# A nanobody against ribosomal protein uS8

The surface covered by this nanobody, on small ribosomal subunit protein uS8 from Mycoplasmoidaceae, combined strands and neighboring loops. It offered aromatic and aliphatic side chains for packing, alongside hydroxyls and backbone groups for hydrogen bonding. All structures and binding effects described here were computed, and none was tested by experiment.

Target sequence: MYMDPISDLLLRIKTGTKTKRNSVVVKTSKLVTNILEILKNEGYIEGFKTESIGKNKNQTVVNLKYRNNVSSITGLKQISKPGLRIYSEAQKLPKVLNGLGIAIISTSMGLMTDKNAKKNNVGGEVIAYVW

Starting nanobody: QVQLQESGGGLVQPGGSLRLSCAASGSTDSIVSMGWYRQDPGKGRELVALIFSNGKIYYAGSVKGRFTISRDNAKNTVYLEMSSLKPEDTAVYYCNAATLDKGVGERRFWGQGTQVTVSS

In silico complex, binder last:
Amino acid sequence: MYMDPISDLLLRIKTGTKTKRNSVVVKTSKLVTNILEILKNEGYIEGFKTESIGKNKNQTVVNLKYRNNVSSITGLKQISKPGLRIYSEAQKLPKVLNGLGIAIISTSMGLMTDKNAKKNNVGGEVIAYVW
Amino acid sequence: QVQLQESGGGLVQPGGSLRLSCAASGSTDSIVSMGWYRQDPGKGRELVALIFSNGKIYYAGSVKGRFTISRDNAKNTVYLEMSSLKPEDTAVYYCNAATLDKGVGERRFWGQGTQVTVSS
Repeated sequence: MYMDPISDLLLRIKTGTKTKRNSVVVKTSKLVTNILEILKNEGYIEGFKTESIGKNKNQTVVNLKYRNNVSSITGLKQISKPGLRIYSEAQKLPKVLNGLGIAIISTSMGLMTDKNAKKNNVGGEVIAYVW
Repeated sequence: QVQLQESGGGLVQPGGSLRLSCAASGSTDSIVSMGWYRQDPGKGRELVALIFSNGKIYYAGSVKGRFTISRDNAKNTVYLEMSSLKPEDTAVYYCNAATLDKGVGERRFWGQGTQVTVSS
């Protein structure tokens, strides 16, 4: 059964942070990699590395981030789902926790944060909130 | 809906200390953060400190090291311990709670505010 790649990614990270794991394994894809770059650049994870586990098989290891035994990720919420896509214009992009969280926006210029999308005056599909 | 009740403000000399309290009631299970904002006359509200539901804490640079935010989960109450108070800390302090709504981002709930005055 096919699972939505974003839903799968967010679930694995959420579960890992709840159980205080140092890392989680997620499926490799371009979309996943783009989301993880945003999470790394925004300080929600320490980083990630994609590695080969066999012929034509890859996995991505996400290094989770904690400070004083508290995860840098408080929560993740998928917004746009198969069957219910949520779009926003640049001027109406959601603001998460007064800017202390982010919204990940899929735009014509690529995946970016709500702050960067507003700066570039582009709207798009609201993928997820992270805080 | 979430209702917030602040207490603990007042007049204090420079270098003094105050403790603000904020009790939340109503639909508190959906709260993702609680904290404090303050407002100078003629200005907008500025964030002072937040505590997230998982214990993650943020402080504005101007209060870091002097103010401490904490939460009593059993009482749904957030505290702001303010020490080494300066005249520039004078403001109305507002308790804030936030929930996250799909598509809109955040919803915010506010207390009525409590005056803190720091002067000789």

Numbering is sequential along each chain and follows no antibody scheme. Every replacement was in the nanobody, and each mutant was made from and compared with the template, the best design up to that point.

## K56R/G105R

Following K56R/G105R, predicted binding was enhanced. In CDR2, arginine kept the lysine's packing on target S72 and its hydrogen bond to that residue's backbone. In CDR3, R105 gave up the glycine's backbone bond to target Y129, and binder L100 lost touch with target V96. These contacts did not explain the gain. The mutant became the template.

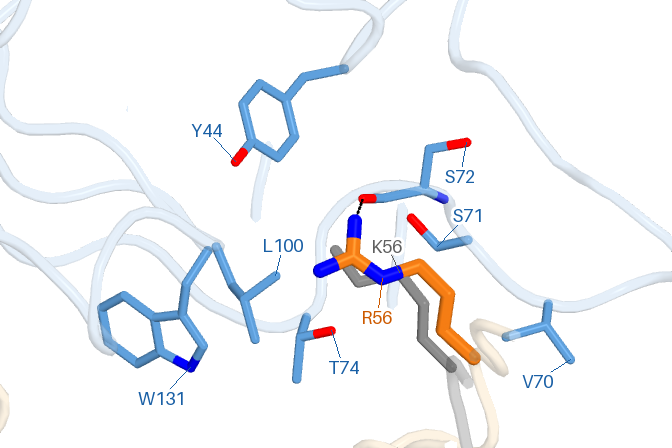
K56R near target V70, S72 and T74, with the old side chain gray, the new one orange and target residues blue. The close-ups each come from a single predicted structure, whose polar contacts are dashed; the description keeps to bonds found in a majority of the models.

## N54V/G55I/L100W

The N54V/G55I/L100W mutant was predicted to associate far less readily, and no reliable complex emerged. In the template, CDR2 residue N54 hydrogen-bonded to target T74 and the backbone of S71 and I73, a role valine's side chain cannot fill. Bulk added at G55, near target V70, or at binder L100, against target W131, may also have interfered. The template stood.

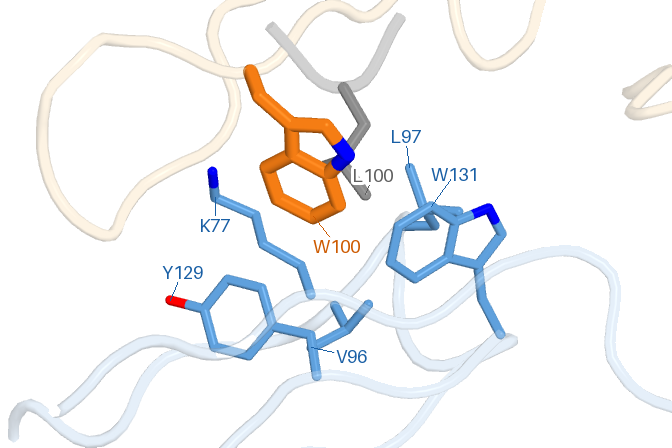
L100W near target V96, L97, Y129 and W131.

## S33A/Y58H/L100I

Modeling of S33A/Y58H/L100I indicated better binding. In CDR2, H58 packed against target L100, where the template's tyrosine had no steady contact. Binder I100 still rested on target W131, and CDR1 position 33 made no lasting contact either way. The smaller ring at 58 may have fitted better, although its effect was not isolated. All three replacements were carried forward.

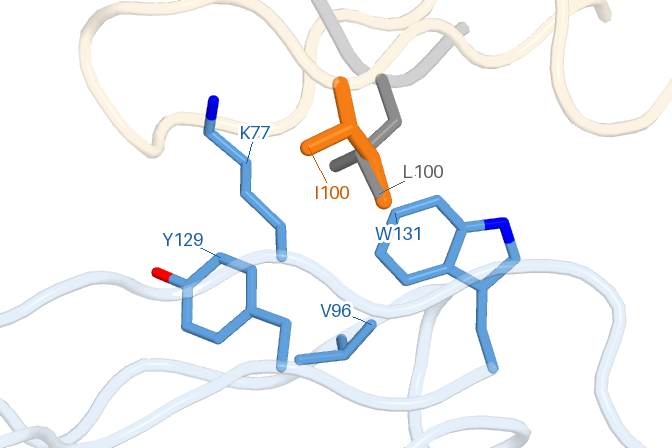
L100I near target V96, Y129 and W131.

## V32L/E106R

The V32L/E106R mutant bound far worse in the prediction, which left its position uncertain. V32 in CDR1 had nestled against target L97 and W131, while E106 in CDR3 had packed on L97 and bonded to its backbone. Leucine may have crowded the patch, or the charge reversal near target K95 may have been unfavorable. Neither replacement was kept.

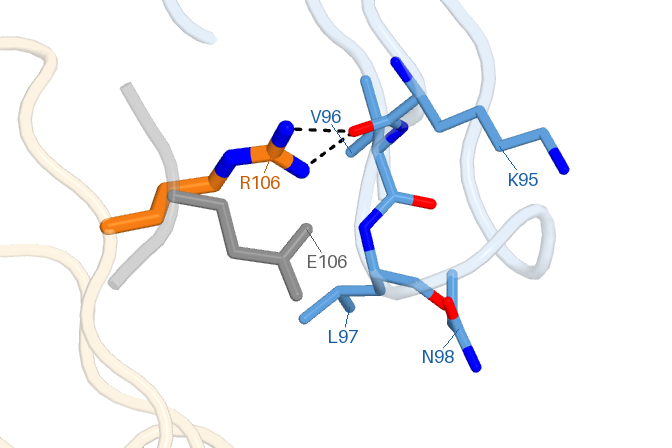
E106R near target K95, V96, L97 and N98.

## G55P

Following G55P, predicted binding was reduced. Proline packed against target V70, which glycine had only grazed, and binder R108 gained contact with target L97. The loss despite added packing suggested that proline's ring constrained the CDR2 backbone unfavorably. Glycine was retained.

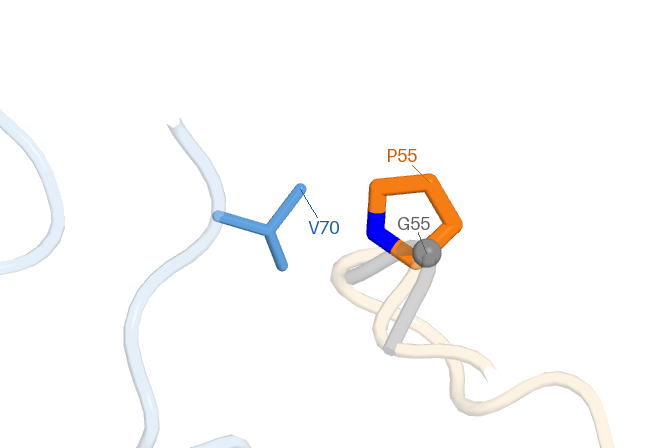
G55P beside target V70.

## V32I/R56Y/I100R

The V32I/R56Y/I100R mutant was expected to associate far less readily and could not be placed with confidence. Binder V32 and I100 had both leaned on target W131, so added bulk and a charge plausibly disturbed that hydrophobic cluster. Tyrosine may also have failed to reproduce the bond from R56 to the target S72 backbone. The template was unchanged.

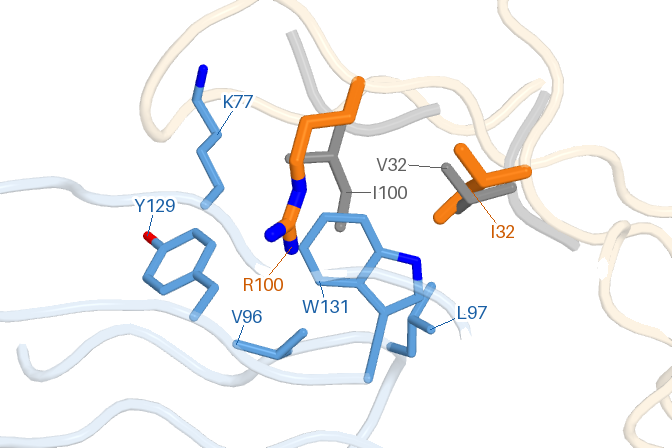
I100R and V32I laid onto the earlier design's pose, near target L97, Y129 and W131.

## R108G

R108G appeared to enhance binding in the model. This CDR3 arginine had only brushed target L97 and N98, and glycine made no steady contact. Binder E106 also lost its packing and hydrogen bond with L97. The contacts left the gain unexplained, though removing a large, poorly engaged side chain may have relaxed the loop. R108G entered the template.

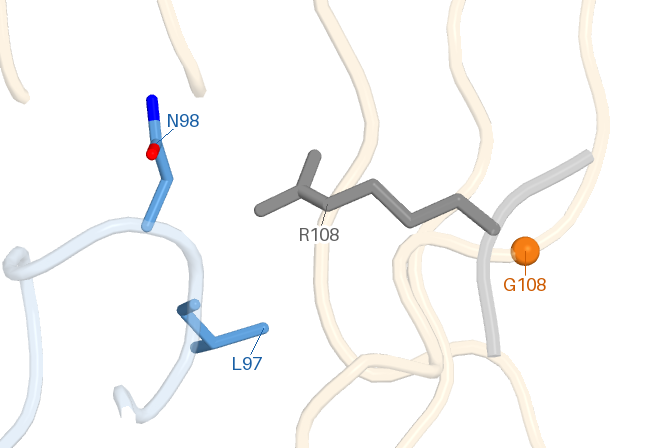
R108G near target L97 and N98.

## G55P/R56Y

For G55P/R56Y, computed binding was far worse, with no dependable arrangement of the two proteins. In the template, G55 lay near target V70 and R56 engaged S72. Proline alone had cost less in an earlier template, so tyrosine probably added to the damage. Both were discarded.

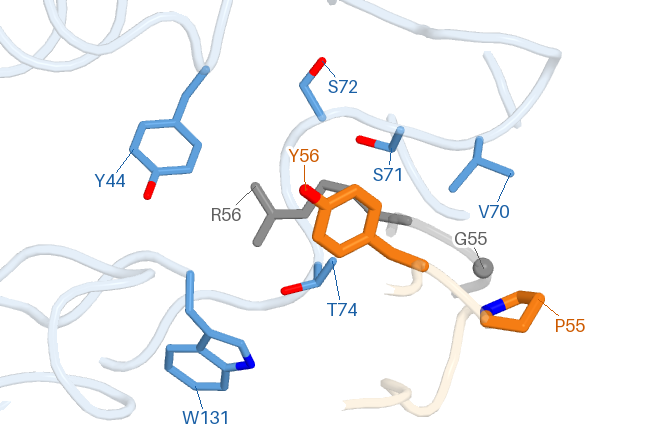
R56Y and G55P near target V70, S71, S72 and T74.

## R105G/E106S

Following R105G/E106S, predicted binding was greatly enhanced. Neither old residue had steadily touched the target. The restored G105 regained its backbone bond to target Y129, while S106 hydrogen-bonded to the backbone of target K95 and L97, partly through its own backbone, and packed on V96 and L97.

The backbones of binder D101 and K102 also bonded to Y129, and K102 packed on target I79, although I100 lost contact with L97. The two small residues apparently let CDR3 settle closer to the target. They were adopted together.

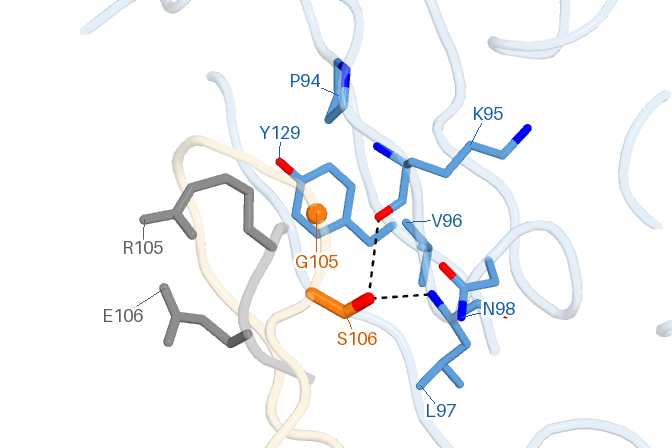
E106S and R105G near target K95, V96, L97 and Y129.

## G55N/D101N

The G55N/D101N mutant was predicted to associate about as readily as the template. N55 skimmed target V70 as glycine had, and N101 remained near target Y129 without the aspartate's backbone bond. Asparagine can adopt backbone angles otherwise favored by glycine, which may explain its tolerance at 55. The template stayed.

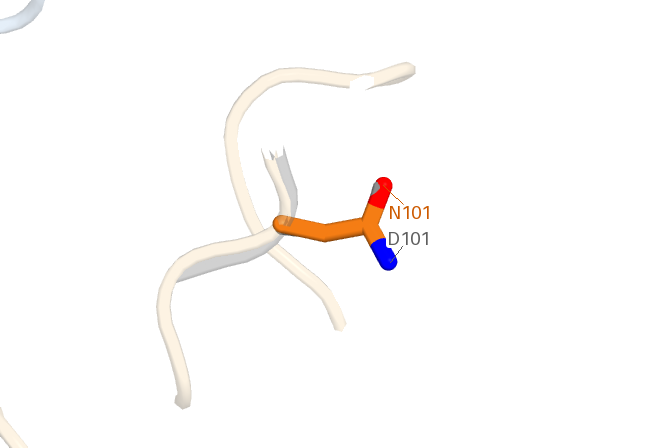
D101N, with no target residue close enough to be drawn.

## K102P/V104T

When modeled, K102P/V104T left binding essentially unaffected. P102 packed on target K77 in place of I79 and kept the backbone bond to Y129, although binder D101 lost its own. T104 preserved the valine's main-chain pairing with target K95. These CDR3 positions seemed to work largely through their backbones. Neither replacement was adopted.

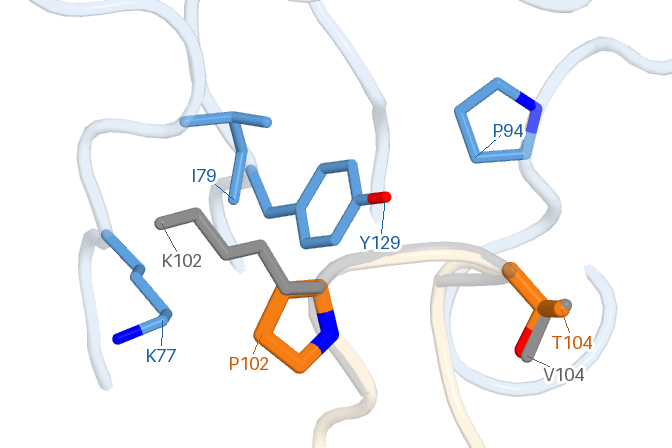
K102P and V104T near target K77, I79, P94 and Y129.

## R56M/H58R

The R56M/H58R mutant bound far worse by prediction. Methionine spread across target V70, S72 and T74 but lost the bond to the S72 backbone, and R58 scarcely reached target L100. Binder N54 also lost its bonds to target I73 and T74. New CDR3 contacts with target K77, I86 and L97 apparently could not offset the weakened polar network of CDR2. The template was retained.

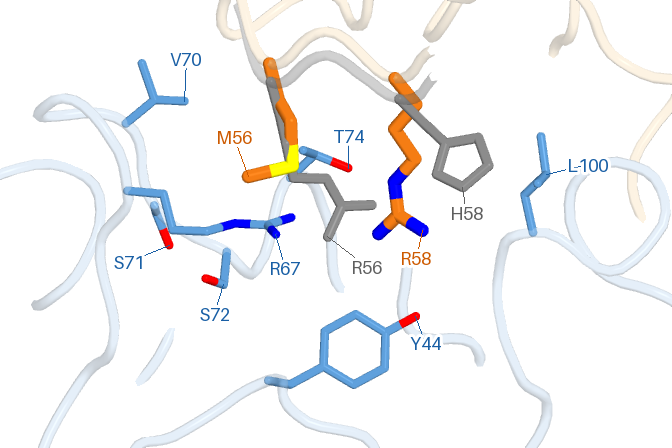
R56M and H58R near target V70, S72, T74 and L100.

## G55L/G105F

Following G55L/G105F, predicted binding was greatly reduced. L55 gained little contact with target V70. F105 packed against target V96, L97, Y129 and W131, but the backbone bonds from binder positions 101, 102 and 105 to Y129 disappeared, as did K102's packing on target I79. The ring may have wedged CDR3 out of place, and new bonds from binder R56 to target T74 and from R107 to N98 did not compensate. Both glycines stayed.

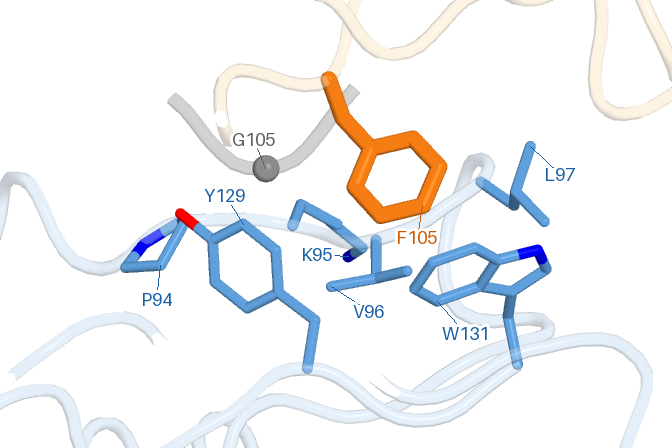
G105F near target V96, L97, Y129 and W131.

## R56K/V104P

The R56K/V104P mutant was expected to associate about as readily as the template. Lysine reproduced arginine's contacts with target S72, and proline kept the main-chain pairing with target K95. Binder D101 and G105 lost their bonds to target Y129, while F52 gained packing on target L100. Either basic residue thus seemed adequate at 56. The template was kept.

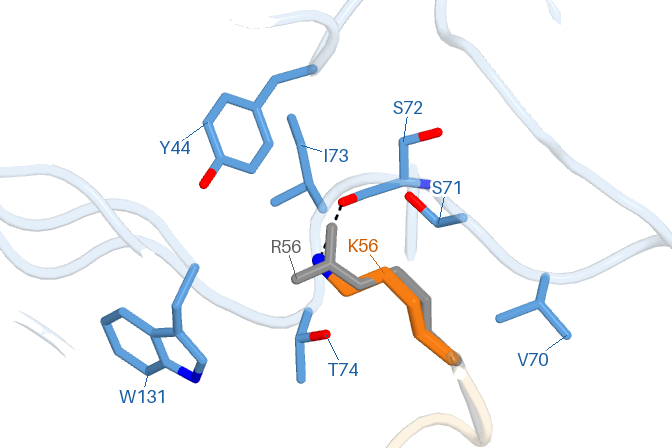
R56K near target V70, S72 and T74.

## V32Q/F52H

In the model, V32Q/F52H severely impaired binding. Q32 still packed on target L97 and W131 and added a hydrogen bond to W131. In CDR2, H52 packed on and bonded to target T74 but lacked the phenylalanine's contact with L97. Other binder residues picked up packing on L97, while H58 and K102 lost their packing partners. The new bonds probably did not repay the cost of burying polar groups. Neither replacement was kept.

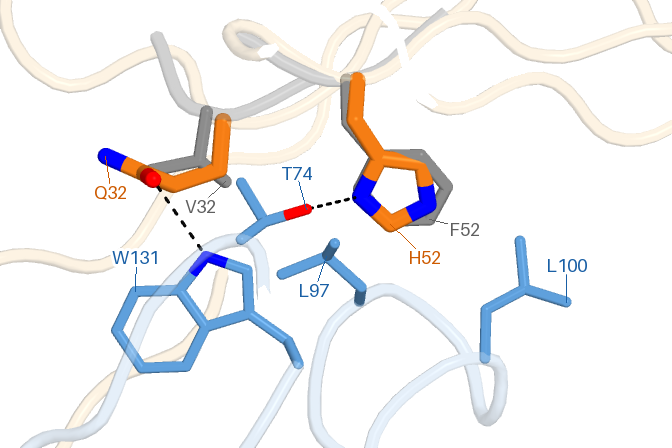
F52H and V32Q near target T74, L97 and W131.

## F52I/I100T/V104D

Predicted binding of F52I/I100T/V104D was far worse, and no credible pose was found. F52 had bridged target T74 and L97, I100 had rested on Y129 and W131, and V104 had paired with the K95 backbone. Smaller side chains at 52 and 100 may have hollowed out the hydrophobic center, though the aspartate could also have contributed. The template stood.

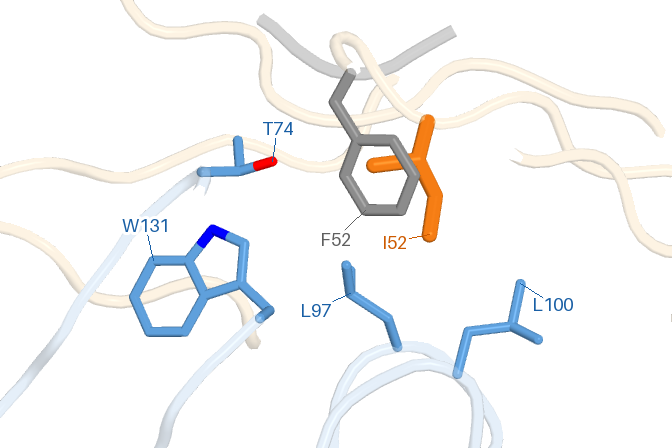
F52I near target T74, L97, L100 and W131.

## The resulting design and the target's preferences

The best design was the R105G/E106S mutant, which differed from the start by S33A/K56R/Y58H/L100I/E106S/R108G. It had a confidently modeled interface, including a hydrogen bond from framework Y37 to target N98, and was predicted to bind far better than the starting nanobody.

Final nanobody: QVQLQESGGGLVQPGGSLRLSCAASGSTDSIVAMGWYRQDPGKGRELVALIFSNGRIHYAGSVKGRFTISRDNAKNTVYLEMSSLKPEDTAVYYCNAATIDKGVGSRGFWGQGTQVTVSS

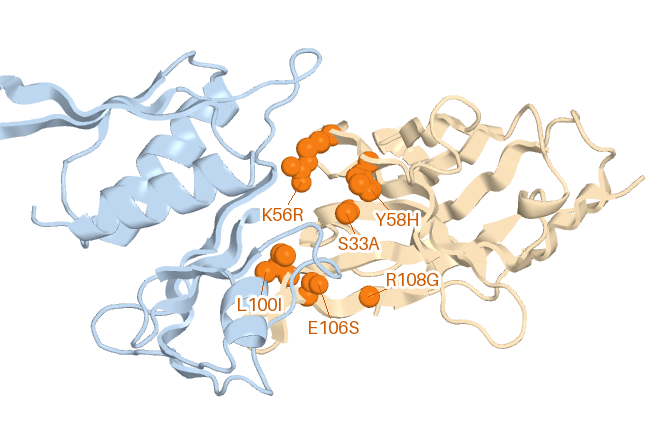
The final complex, with the target pale blue, the binder pale orange and side chains that differ from the start as orange spheres.

The predictions favored a hydrophobic center, with binder V32, F52 and I100 covering target L97, Y129 and W131. Beside it, they favored N54 and a basic residue at 56 for hydrogen bonding along target S71 to T74, and H58 against target L100. In CDR3, the small G105, S106 and G108 accompanied a close approach to target Y129 and the K95 to L97 backbone, while positions 101, 102 and 104 accepted some variation.

The predictions disfavored polar or resized side chains in the center, proline or large aliphatic residues at 55, loss of the basic residue at 56, and an aromatic ring at 105. Most of these inferences rested on combined replacements. Added packing did not help when the loops lost their hydrogen bonds to the target.